Single Replacements in an Antibody Fv Facing a DUF86 Domain-Containing Protein

The target was a DUF86 domain-containing protein from Cyanophyceae, and the binder was an antibody Fv, one heavy-chain and one light-chain variable domain. Every structure described here, and every rise, fall or lack of change in binding, is a computational estimate, not a laboratory measurement. Residues are numbered sequentially along each chain as shown.

Target sequence: MPSREFELRIQDMLTEIEVVEDTVKDLNFETFAQNQQALRVILYGLAVIGEAVAKTIDELETQDSNIPWRQIRGLRNMVIHEYFRVDLVLIWQTIQEDLPMLKESLLHIQNNLRDTK

Starting design, heavy chain then light chain: VH: DVQLQESGPSLVKPSQTLSLTCSVTGDSHPFGLWSWIRKFPGNRLEYMGYVYFIGSINYNPSLKSRISITRDTSKNQYYLDLNSVTTEDTATYYCANDPRGYWGQGTLVTVSA VL: DIVLTQSPATLSVTPGNSVSLSCRASQSVYDLVHWYQQKSHESPRLLIKYTSTLHSGIPSRFRGRGRGTRFRLSINSVETEDFGMYFCQQIGQKPTTFGGGTKLEIK

The two are predicted to dock like this:
Amino acid sequence: MPSREFELRIQDMLTEIEVVEDTVKDLNFETFAQNQQALRVILYGLAVIGEAVAKTIDELETQDSNIPWRQIRGLRNMVIHEYFRVDLVLIWQTIQEDLPMLKESLLHIQNNLRDTK
Amino acid sequence: DVQLQESGPSLVKPSQTLSLTCSVTGDSHPFGLWSWIRKFPGNRLEYMGYVYFIGSINYNPSLKSRISITRDTSKNQYYLDLNSVTTEDTATYYCANDPRGYWGQGTLVTVSA
Amino acid sequence: DIVLTQSPATLSVTPGNSVSLSCRASQSVYDLVHWYQQKSHESPRLLIKYTSTLHSGIPSRFRGRGRGTRFRLSINSVETEDFGMYFCQQIGQKPTTFGGGTKLEIK
């Protein structure tokens, strides 16, 4: 049975995805690449998502085995190792291509948890 | 370092499905796009599609009705299926990790009766 | 789809001379162009990322520039190992596309 902590981690991840989406909603790649404040918000959000996945990896894999949770937890390590240049195209593609799918999976998991209580 | 290697049949008959496997070994940093690219006779390159490390898939619209890209993360393998092939699908097929520059050696697939 | 037109189709050069290869996009792709070298019987080798960023391990005689719709790859003092095919790739609009290539050959 998932814990209250797991439910709160799901909500934390959903909150951070929504903050990232709101931060970029009026940007294109060129304006995104030049907006240091937006970039910092996004990097923090990705790190929070990665950390939350790392702390809940076993339950997440139980809830949805089609999402690459092990790979997603690596986002925190990528952001924490700021000694490497951040690949803006990779981040932009993550925001545009992959966050919506992650969001839908997390919403599905959240709804399933509520239904089983 | 990451190494990629394509495997699968070298000869496929028209109307069949072409199935290839990309095996990834070495230091497995799972970020970036895991892509299939093909090179036709005459040196024309075509980007076929990708799976991104967190799961999203994108196909070249010219192939969308025939292509499937899947993966098995426990085996660190990526798969290409191309349905209903014709002789025009004869090409060298590569898997790659874009844009970090890792490419497999390529495998020539000939479509012939 | 974005069409990338590479010119010239073939470029003959004597080793030691410098060359410049052109890639023109049918629409803006910002600065999101990569350059590859491919020698016979080899996989493509990434040279330049995002128009001007030299990939790790690539000699500094390779240089990229451009923006929007016009891009160039320069090779200062061509060496014998530089002969082969060169392709540009745009990643600014989906689907990503490649140019038709420029063959660099010995004069």

In its modelled pose, the starting design laid its first two heavy-chain loops on the target's helical surface. In CDR-H1, heavy-chain Pro30 packed on target Gln71, and heavy-chain Phe31 on target Gly74, Leu75 and Met78. In CDR-H2, heavy-chain Phe53 covered Gln71 and Leu75, Ile54 lay against Ile72 and Asp98, Tyr52 also packed on Asp98, and Ser56 hydrogen-bonded to that same aspartate. The light chain held a more charged edge: its Tyr50 hydrogen-bonded to target Asp87, and its Lys94 formed a salt bridge with target Glu97. Each mutant below was built on the running best, which at first was this starting design.

Mutant 1. The replacement was G55V, in heavy-chain CDR-H2. The modelled interaction got weaker, so the running best kept Gly55. That glycine had only a marginal contact with target Pro68, and the model could not place the new valine reliably. A likely reason is bulk: glycine has no side chain, and valine puts a branched one where the loop already lay close to the target.

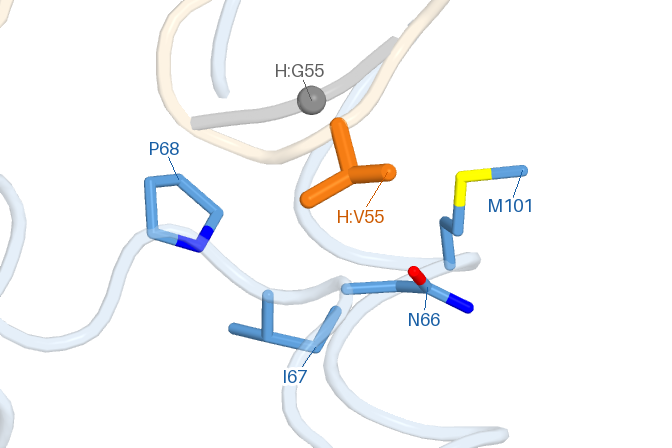
Close-up of heavy-chain G55V, with the old side chain in gray, the new one in orange, and target residues Asn66, Ile67, Pro68 and Met101 in blue. Throughout, dashed lines are the polar contacts of just the one model drawn; only those that persist from model to model count as bonds in the text.

Mutant 2. Next came I54H, one position earlier in the same heavy-chain loop. It was predicted to diminish binding, and Ile54 stayed. The isoleucine had packed on target Ile72 and Asp98, whereas the histidine had no dependable position in the model. Exchanging an oily side chain for a polar one probably suited the contact with Ile72 poorly.

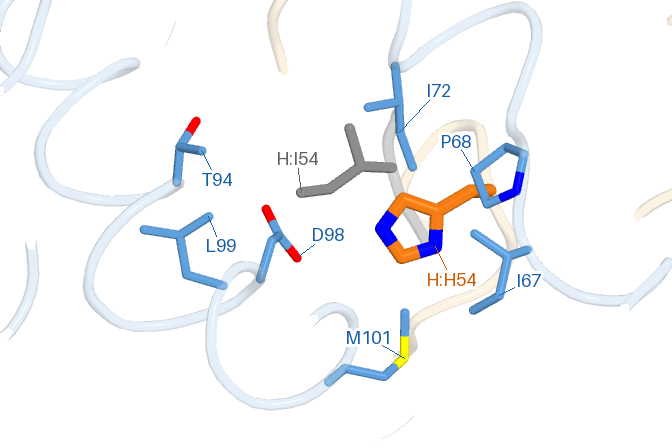
Close-up of heavy-chain I54H, laid onto the earlier design's pose, near target residues Ile67, Pro68, Ile72, Thr94, Asp98, Leu99 and Met101.

Mutant 3. G55L returned to the heavy-chain glycine with a longer hydrophobic side chain. Predicted binding was again weaker, and the replacement was dropped. As with valine, the slight contact with target Pro68 gave way to a side chain whose position was uncertain. The inference about bulk still fits, since leucine is larger than valine.

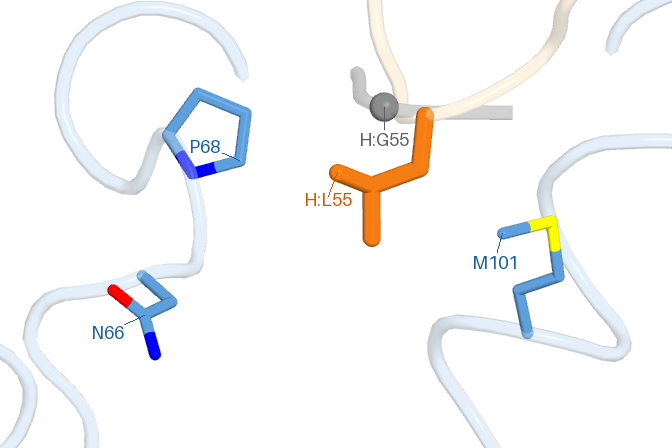
Close-up of heavy-chain G55L near target residues Asn66, Pro68 and Met101.

Mutant 4. R100Y changed heavy-chain CDR-H3, putting an uncharged aromatic residue in place of a positively charged one. Predicted binding was far stronger, and the mutant became the running best. Arg100 had made no steady contact with the target, while Tyr100 packed on target Leu90, a match that plausibly favors an aromatic ring over a charge. The whole pose also shifted, so this one contact cannot be given all the credit. Heavy-chain Pro30 moved from Gln71 to Met78, and Phe31 gained Leu46 and Ile91 while leaving Gly74. Ile54 lost its packing on Ile72.

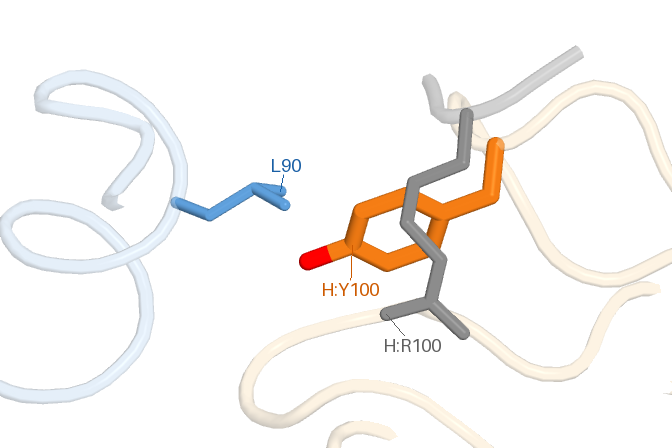
Close-up of heavy-chain R100Y near target residue Leu90.

Mutant 5. G55S tried a small polar side chain at heavy-chain position 55, now in the shifted pose. It was predicted to diminish binding severely, and Gly55 was retained. In the new running best, the backbone of Gly55 hydrogen-bonded to target Asp98. With serine, the model no longer gave this residue a trustworthy placement. Even a small side chain seems to have been unwelcome here, which agrees with the valine and leucine results.

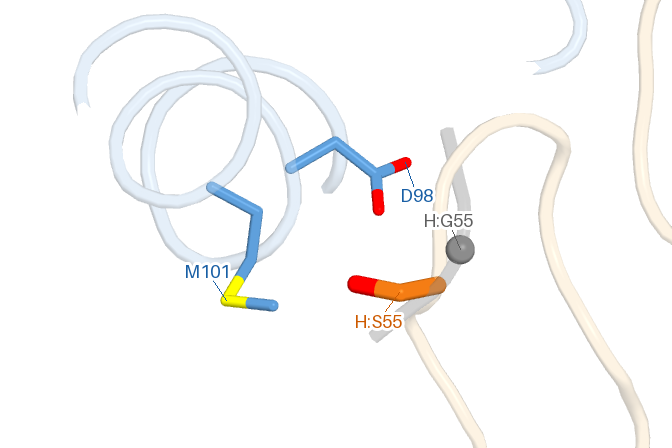
Close-up of heavy-chain G55S near target residues Asp98 and Met101.

Mutant 6. I54Y placed a large aromatic side chain at heavy-chain position 54. The modelled interaction got much weaker, and the isoleucine was kept. By this stage Ile54 packed on target Asp98, Leu99, Met101 and Leu102, and its backbone hydrogen-bonded to Asp98. Tyrosine could not be positioned with confidence. Its greater size and polar hydroxyl probably made it a poor substitute for a compact, wholly nonpolar side chain.

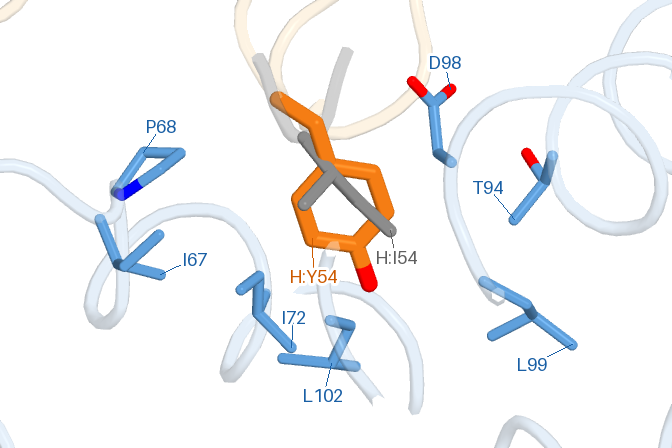
Close-up of heavy-chain I54Y near target residues Ile67, Pro68, Ile72, Thr94, Asp98, Leu99 and Leu102.

Mutant 7. Y52W exchanged one aromatic residue for a larger one in heavy-chain CDR-H2. Predicted binding was weaker, and Tyr52 remained. At the position itself nothing seemed to be lost: Trp52 kept the packing on target Gln93, Glu97 and Asp98 and added Leu90. The neighbors rearranged, however. Heavy-chain Phe31 lost its packing on Leu46 and Thr94, and Phe53 moved off Ile72 and onto Thr94, while Ile54 gained Ile72 and Ser56 gained Glu97. The larger ring may have disturbed a well-fitted neighborhood, though the contacts alone do not settle it.

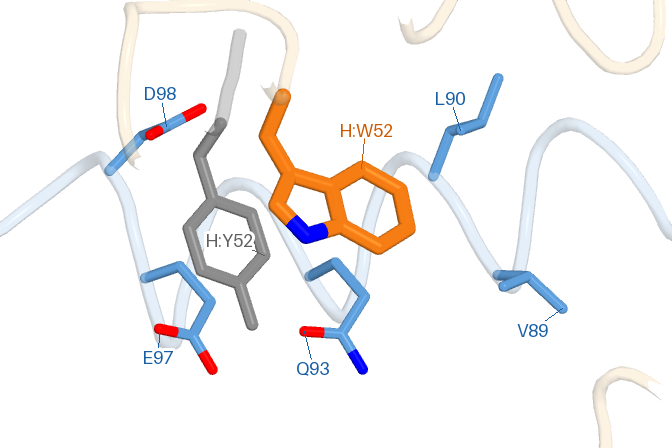
Close-up of heavy-chain Y52W near target residues Val89, Leu90, Gln93, Glu97 and Asp98.

Mutant 8. F31W made a similar enlargement in heavy-chain CDR-H1. It was predicted to weaken binding greatly, so Phe31 stayed in the running best. Phenylalanine had packed on six target residues: Leu46, Leu75, Met78, Leu90, Ile91 and Thr94. Tryptophan kept only Leu75 and Met78. Pro30 also lost Met78, and Ile54 lost Leu99 and Met101, although Ile54 regained Ile72. The bulkier ring system probably fitted this hydrophobic patch less well.

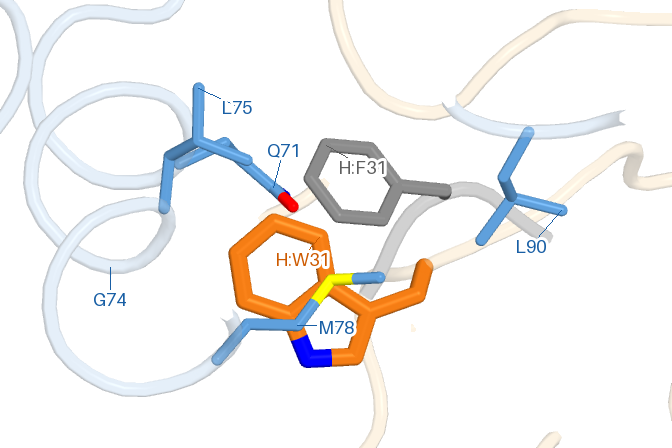
Close-up of heavy-chain F31W, with the old binder laid onto the new pose, near target residues Gln71, Gly74, Leu75, Met78 and Leu90.

Mutant 9. P99K put a long, positively charged side chain into heavy-chain CDR-H3, beside Tyr100. Predicted binding was much weaker, and Pro99 was kept. The proline had packed on target Leu90, but the lysine had no settled place in the model. A charged group is a poor partner for leucine, which offers nothing to neutralize it.

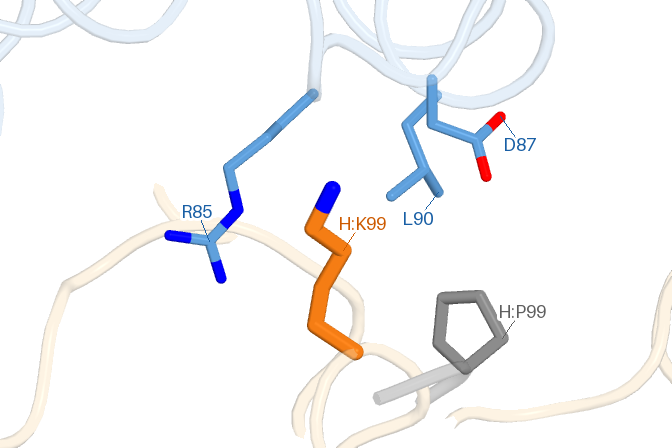
Close-up of heavy-chain P99K, laid onto the earlier design's pose, near target residues Arg85, Asp87 and Leu90.

Mutant 10. F53I replaced an aromatic side chain with a smaller aliphatic one in heavy-chain CDR-H2. The modelled interaction became far weaker, and Phe53 was retained. It had packed on target Gln71, Ile72 and Leu75, with its backbone hydrogen-bonded to Asp98. Isoleucine is also hydrophobic, but its position could not be modelled with confidence. The loss of the broad aromatic face is a plausible cause.

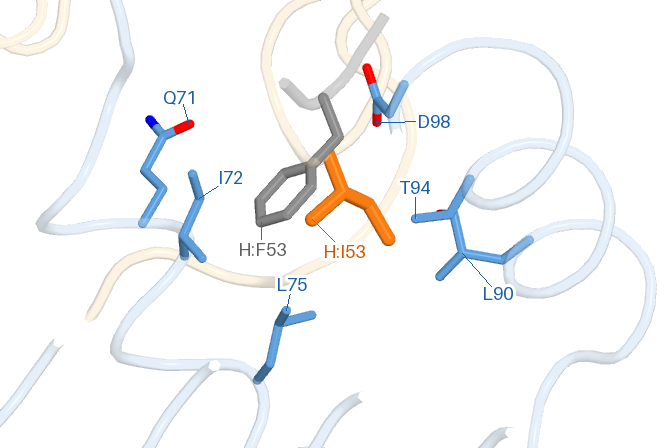
Close-up of heavy-chain F53I near target residues Gln71, Ile72, Leu75, Leu90, Thr94 and Asp98.

Mutant 11. I54R brought a positive charge to heavy-chain position 54, close to target Asp98. It was nonetheless predicted to diminish binding sharply, and Ile54 stayed. The isoleucine's packing on Asp98, Leu99, Met101 and Leu102 was replaced by a side chain without a reliable position. The nearby acid apparently did not make up for placing a charge among hydrophobic residues.

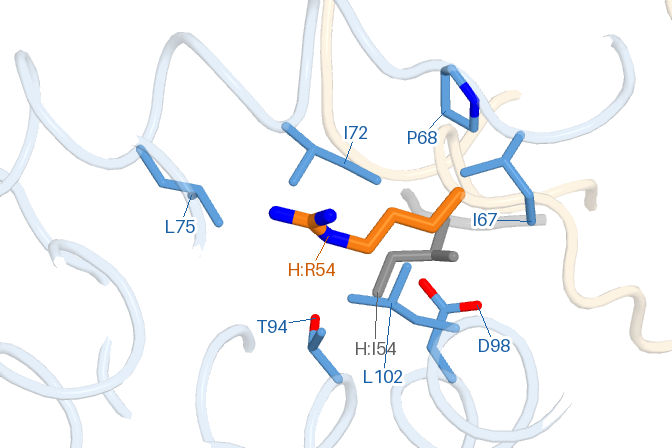
Close-up of heavy-chain I54R, laid onto the earlier design's pose, near target residues Ile67, Pro68, Ile72, Leu75, Thr94, Asp98 and Leu102.

Mutant 12. G32P replaced the most flexible residue type with a rigid one in heavy-chain CDR-H1. Predicted binding was stronger, and Pro32 joined Tyr100 in the running best. Position 32 itself had little to do with the target before or after, with a marginal contact at Leu90 giving way to one at Gln71. The gains lay nearby: the side chain of heavy-chain Tyr50 hydrogen-bonded to target Gln93 and Glu97, and that of Tyr52 to the backbone of Leu90. In exchange, Tyr52 lost its packing on Glu97, and Ile54 its packing on Leu99 and Met101. A stiffer loop may have favored this arrangement.

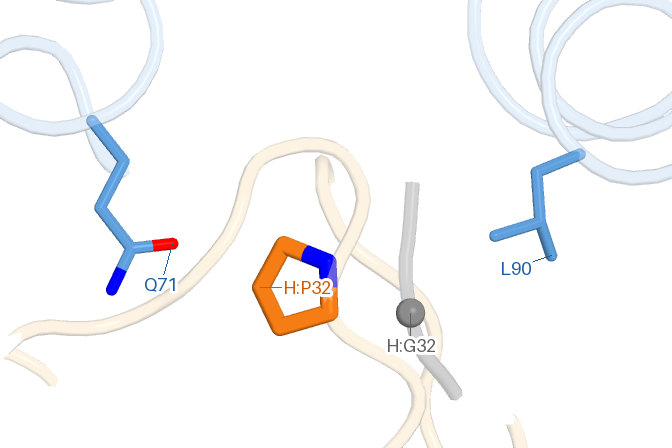
Close-up of heavy-chain G32P near target residues Gln71 and Leu90.

Mutant 13. F31W was tried again, this time next to Pro32. Predicted binding was once more far weaker, and Phe31 remained. Here phenylalanine packed on target Leu75, Met78, Leu90, Ile91 and Thr94, and tryptophan could not be placed dependably. The earlier inference, that the larger ring fits this patch badly, held in the new background.

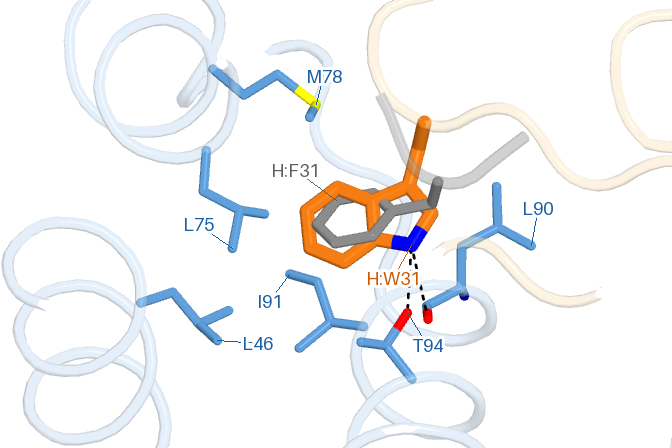
Close-up of heavy-chain F31W beside Pro32, near target residues Leu46, Leu75, Met78, Leu90, Ile91 and Thr94.

Mutant 14. L33F enlarged another hydrophobic residue in heavy-chain CDR-H1. The modelled interaction got much weaker, and Leu33 was kept. Leucine had only a fringe contact with target Gln93, and phenylalanine's position was uncertain. So little lost contact does not explain so large a fall; the added bulk may have disturbed the loop.

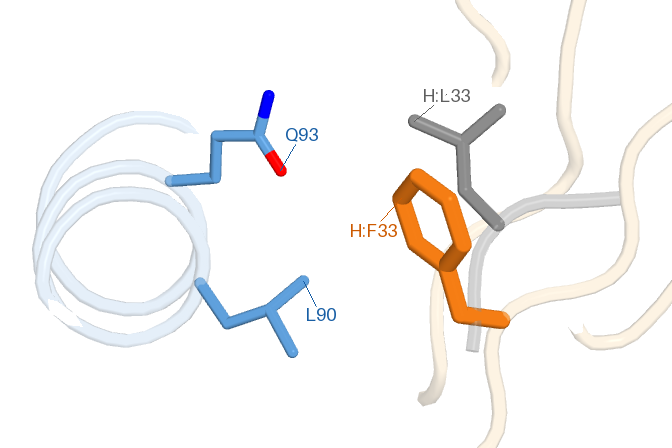
Close-up of heavy-chain L33F near target residues Leu90 and Gln93.

Mutant 15. S56A removed the hydroxyl group from heavy-chain position 56 in CDR-H2. It was predicted to diminish binding, and Ser56 stayed. The serine side chain had hydrogen-bonded to target Glu97 and Asp98; alanine, which cannot do so, kept only the backbone hydrogen bond to Asp98 and some packing there. The side-chain hydrogen bonds of heavy-chain Tyr50 and Tyr52 disappeared too, while Tyr52 regained packing on Glu97 and Ile54 on Leu99. Loss of polar partners for two acidic residues is the likeliest reason.

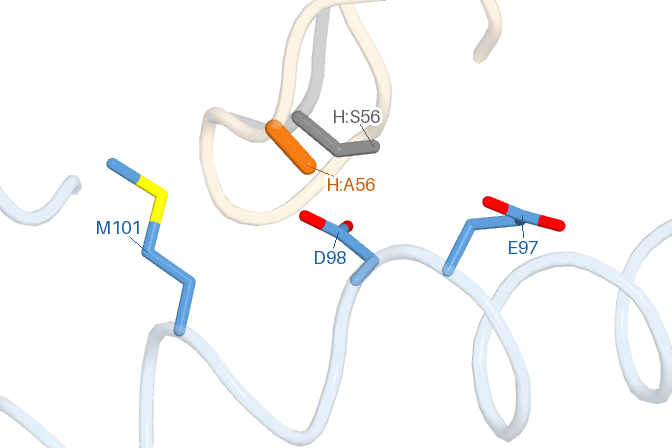
Close-up of heavy-chain S56A near target residues Glu97, Asp98 and Met101.

Mutant 16. D98T changed a negatively charged residue to a neutral one in heavy-chain CDR-H3. Predicted binding was stronger, and Thr98 entered the running best alongside Tyr100 and Pro32. The contacts do not explain this gain. Neither heavy-chain Asp98 nor Thr98 touched the target steadily, and two contacts elsewhere vanished: the backbone hydrogen bond from heavy-chain Phe53 to target Asp98, and the packing of heavy-chain Tyr100 on target Leu90.

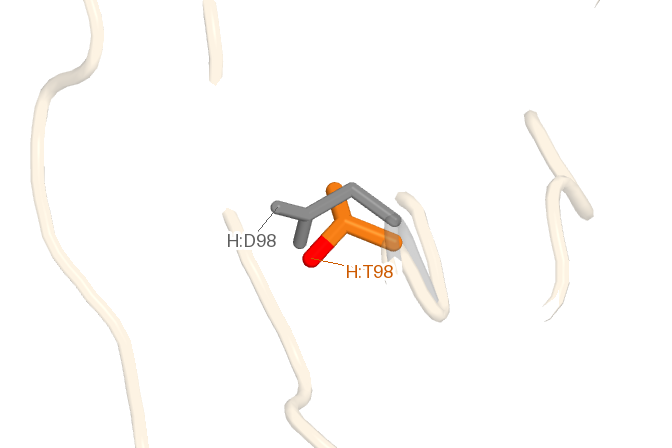
Close-up of heavy-chain D98T, where no target residue lies close enough to be drawn.

Mutant 17. P32K put a long, charged side chain at heavy-chain position 32. Predicted binding was far weaker, and Pro32 was retained. The proline's slight contact with target Gln71 was replaced by a lysine with no well-defined position. Losing so small a contact cannot account for the drop; losing proline's rigidity may have contributed.

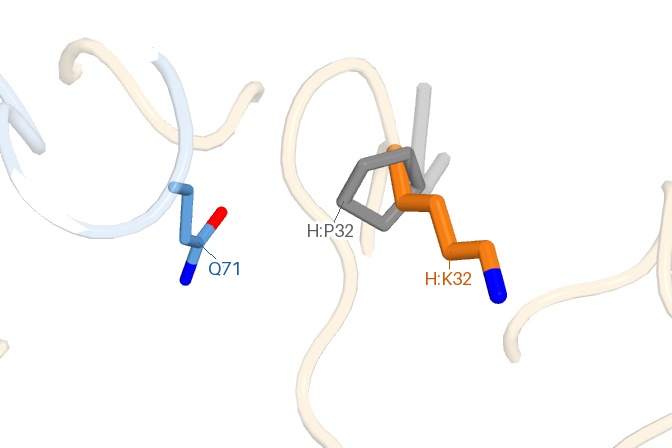
Close-up of heavy-chain P32K, laid onto the earlier design's pose, near target residue Gln71.

The overall best was therefore the mutant carrying G32P/D98T/R100Y, all in the heavy chain. Its predicted binding was far stronger than that of the starting design, and its interface was modelled with confidence.

Best design, heavy chain then light chain: VH: DVQLQESGPSLVKPSQTLSLTCSVTGDSHPFPLWSWIRKFPGNRLEYMGYVYFIGSINYNPSLKSRISITRDTSKNQYYLDLNSVTTEDTATYYCANTPYGYWGQGTLVTVSA VL: DIVLTQSPATLSVTPGNSVSLSCRASQSVYDLVHWYQQKSHESPRLLIKYTSTLHSGIPSRFRGRGRGTRFRLSINSVETEDFGMYFCQQIGQKPTTFGGGTKLEIK

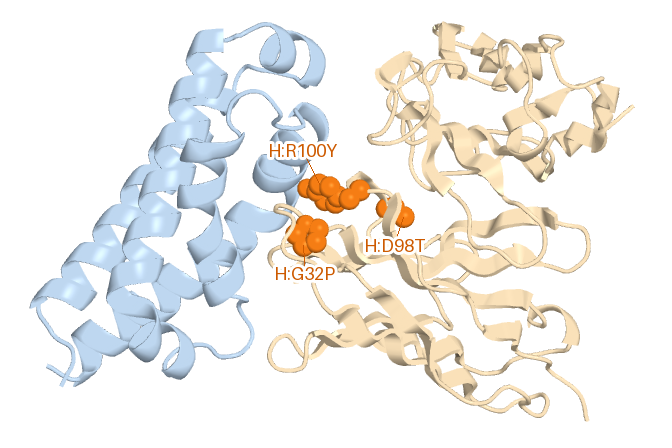
The whole final complex, with the target in pale blue, the binder in pale orange, and the side chains that differ from the starting design as orange spheres.

What this target wants from a binder, as far as these predictions show, is a snug hydrophobic surface with polar groups at its edge. The predictions favored phenylalanine at heavy-chain position 31, over target Leu75, Met78, Leu90, Ile91 and Thr94, and tryptophan failed there twice. They favored phenylalanine over isoleucine at position 53, against Gln71, Ile72 and Leu75. At position 54 they favored compact, nonpolar isoleucine, facing Ile72, Asp98 and Leu102, over histidine, tyrosine or arginine.

Around the acidic residues, small and precise polar groups did well. Ser56 served Glu97 and Asp98 better than alanine, and Tyr52 was preferred to tryptophan. Gly55 was best left without a side chain, as valine, leucine and serine all lowered predicted binding. Heavy-chain Tyr50, light-chain Tyr50 and Lys49 at target Asp87, and light-chain Lys94 at Glu97 also look useful in the final model, but none of them was tested by replacement.

Other lessons are less certain. Proline at position 32 was favored over both glycine and lysine, and leucine over phenylalanine at 33, though neither position touched the target much. In CDR-H3, Pro99 was preferred to lysine beside Leu90. Tyr100 brought a large predicted gain over arginine, but its packing on Leu90 was absent once Thr98 was added, so that contact may not be the whole story. The benefit of Thr98 itself remains unexplained. Overall, the predictions advise against side chains on Gly55, larger rings at positions 31 and 52, and charges among the hydrophobic contacts.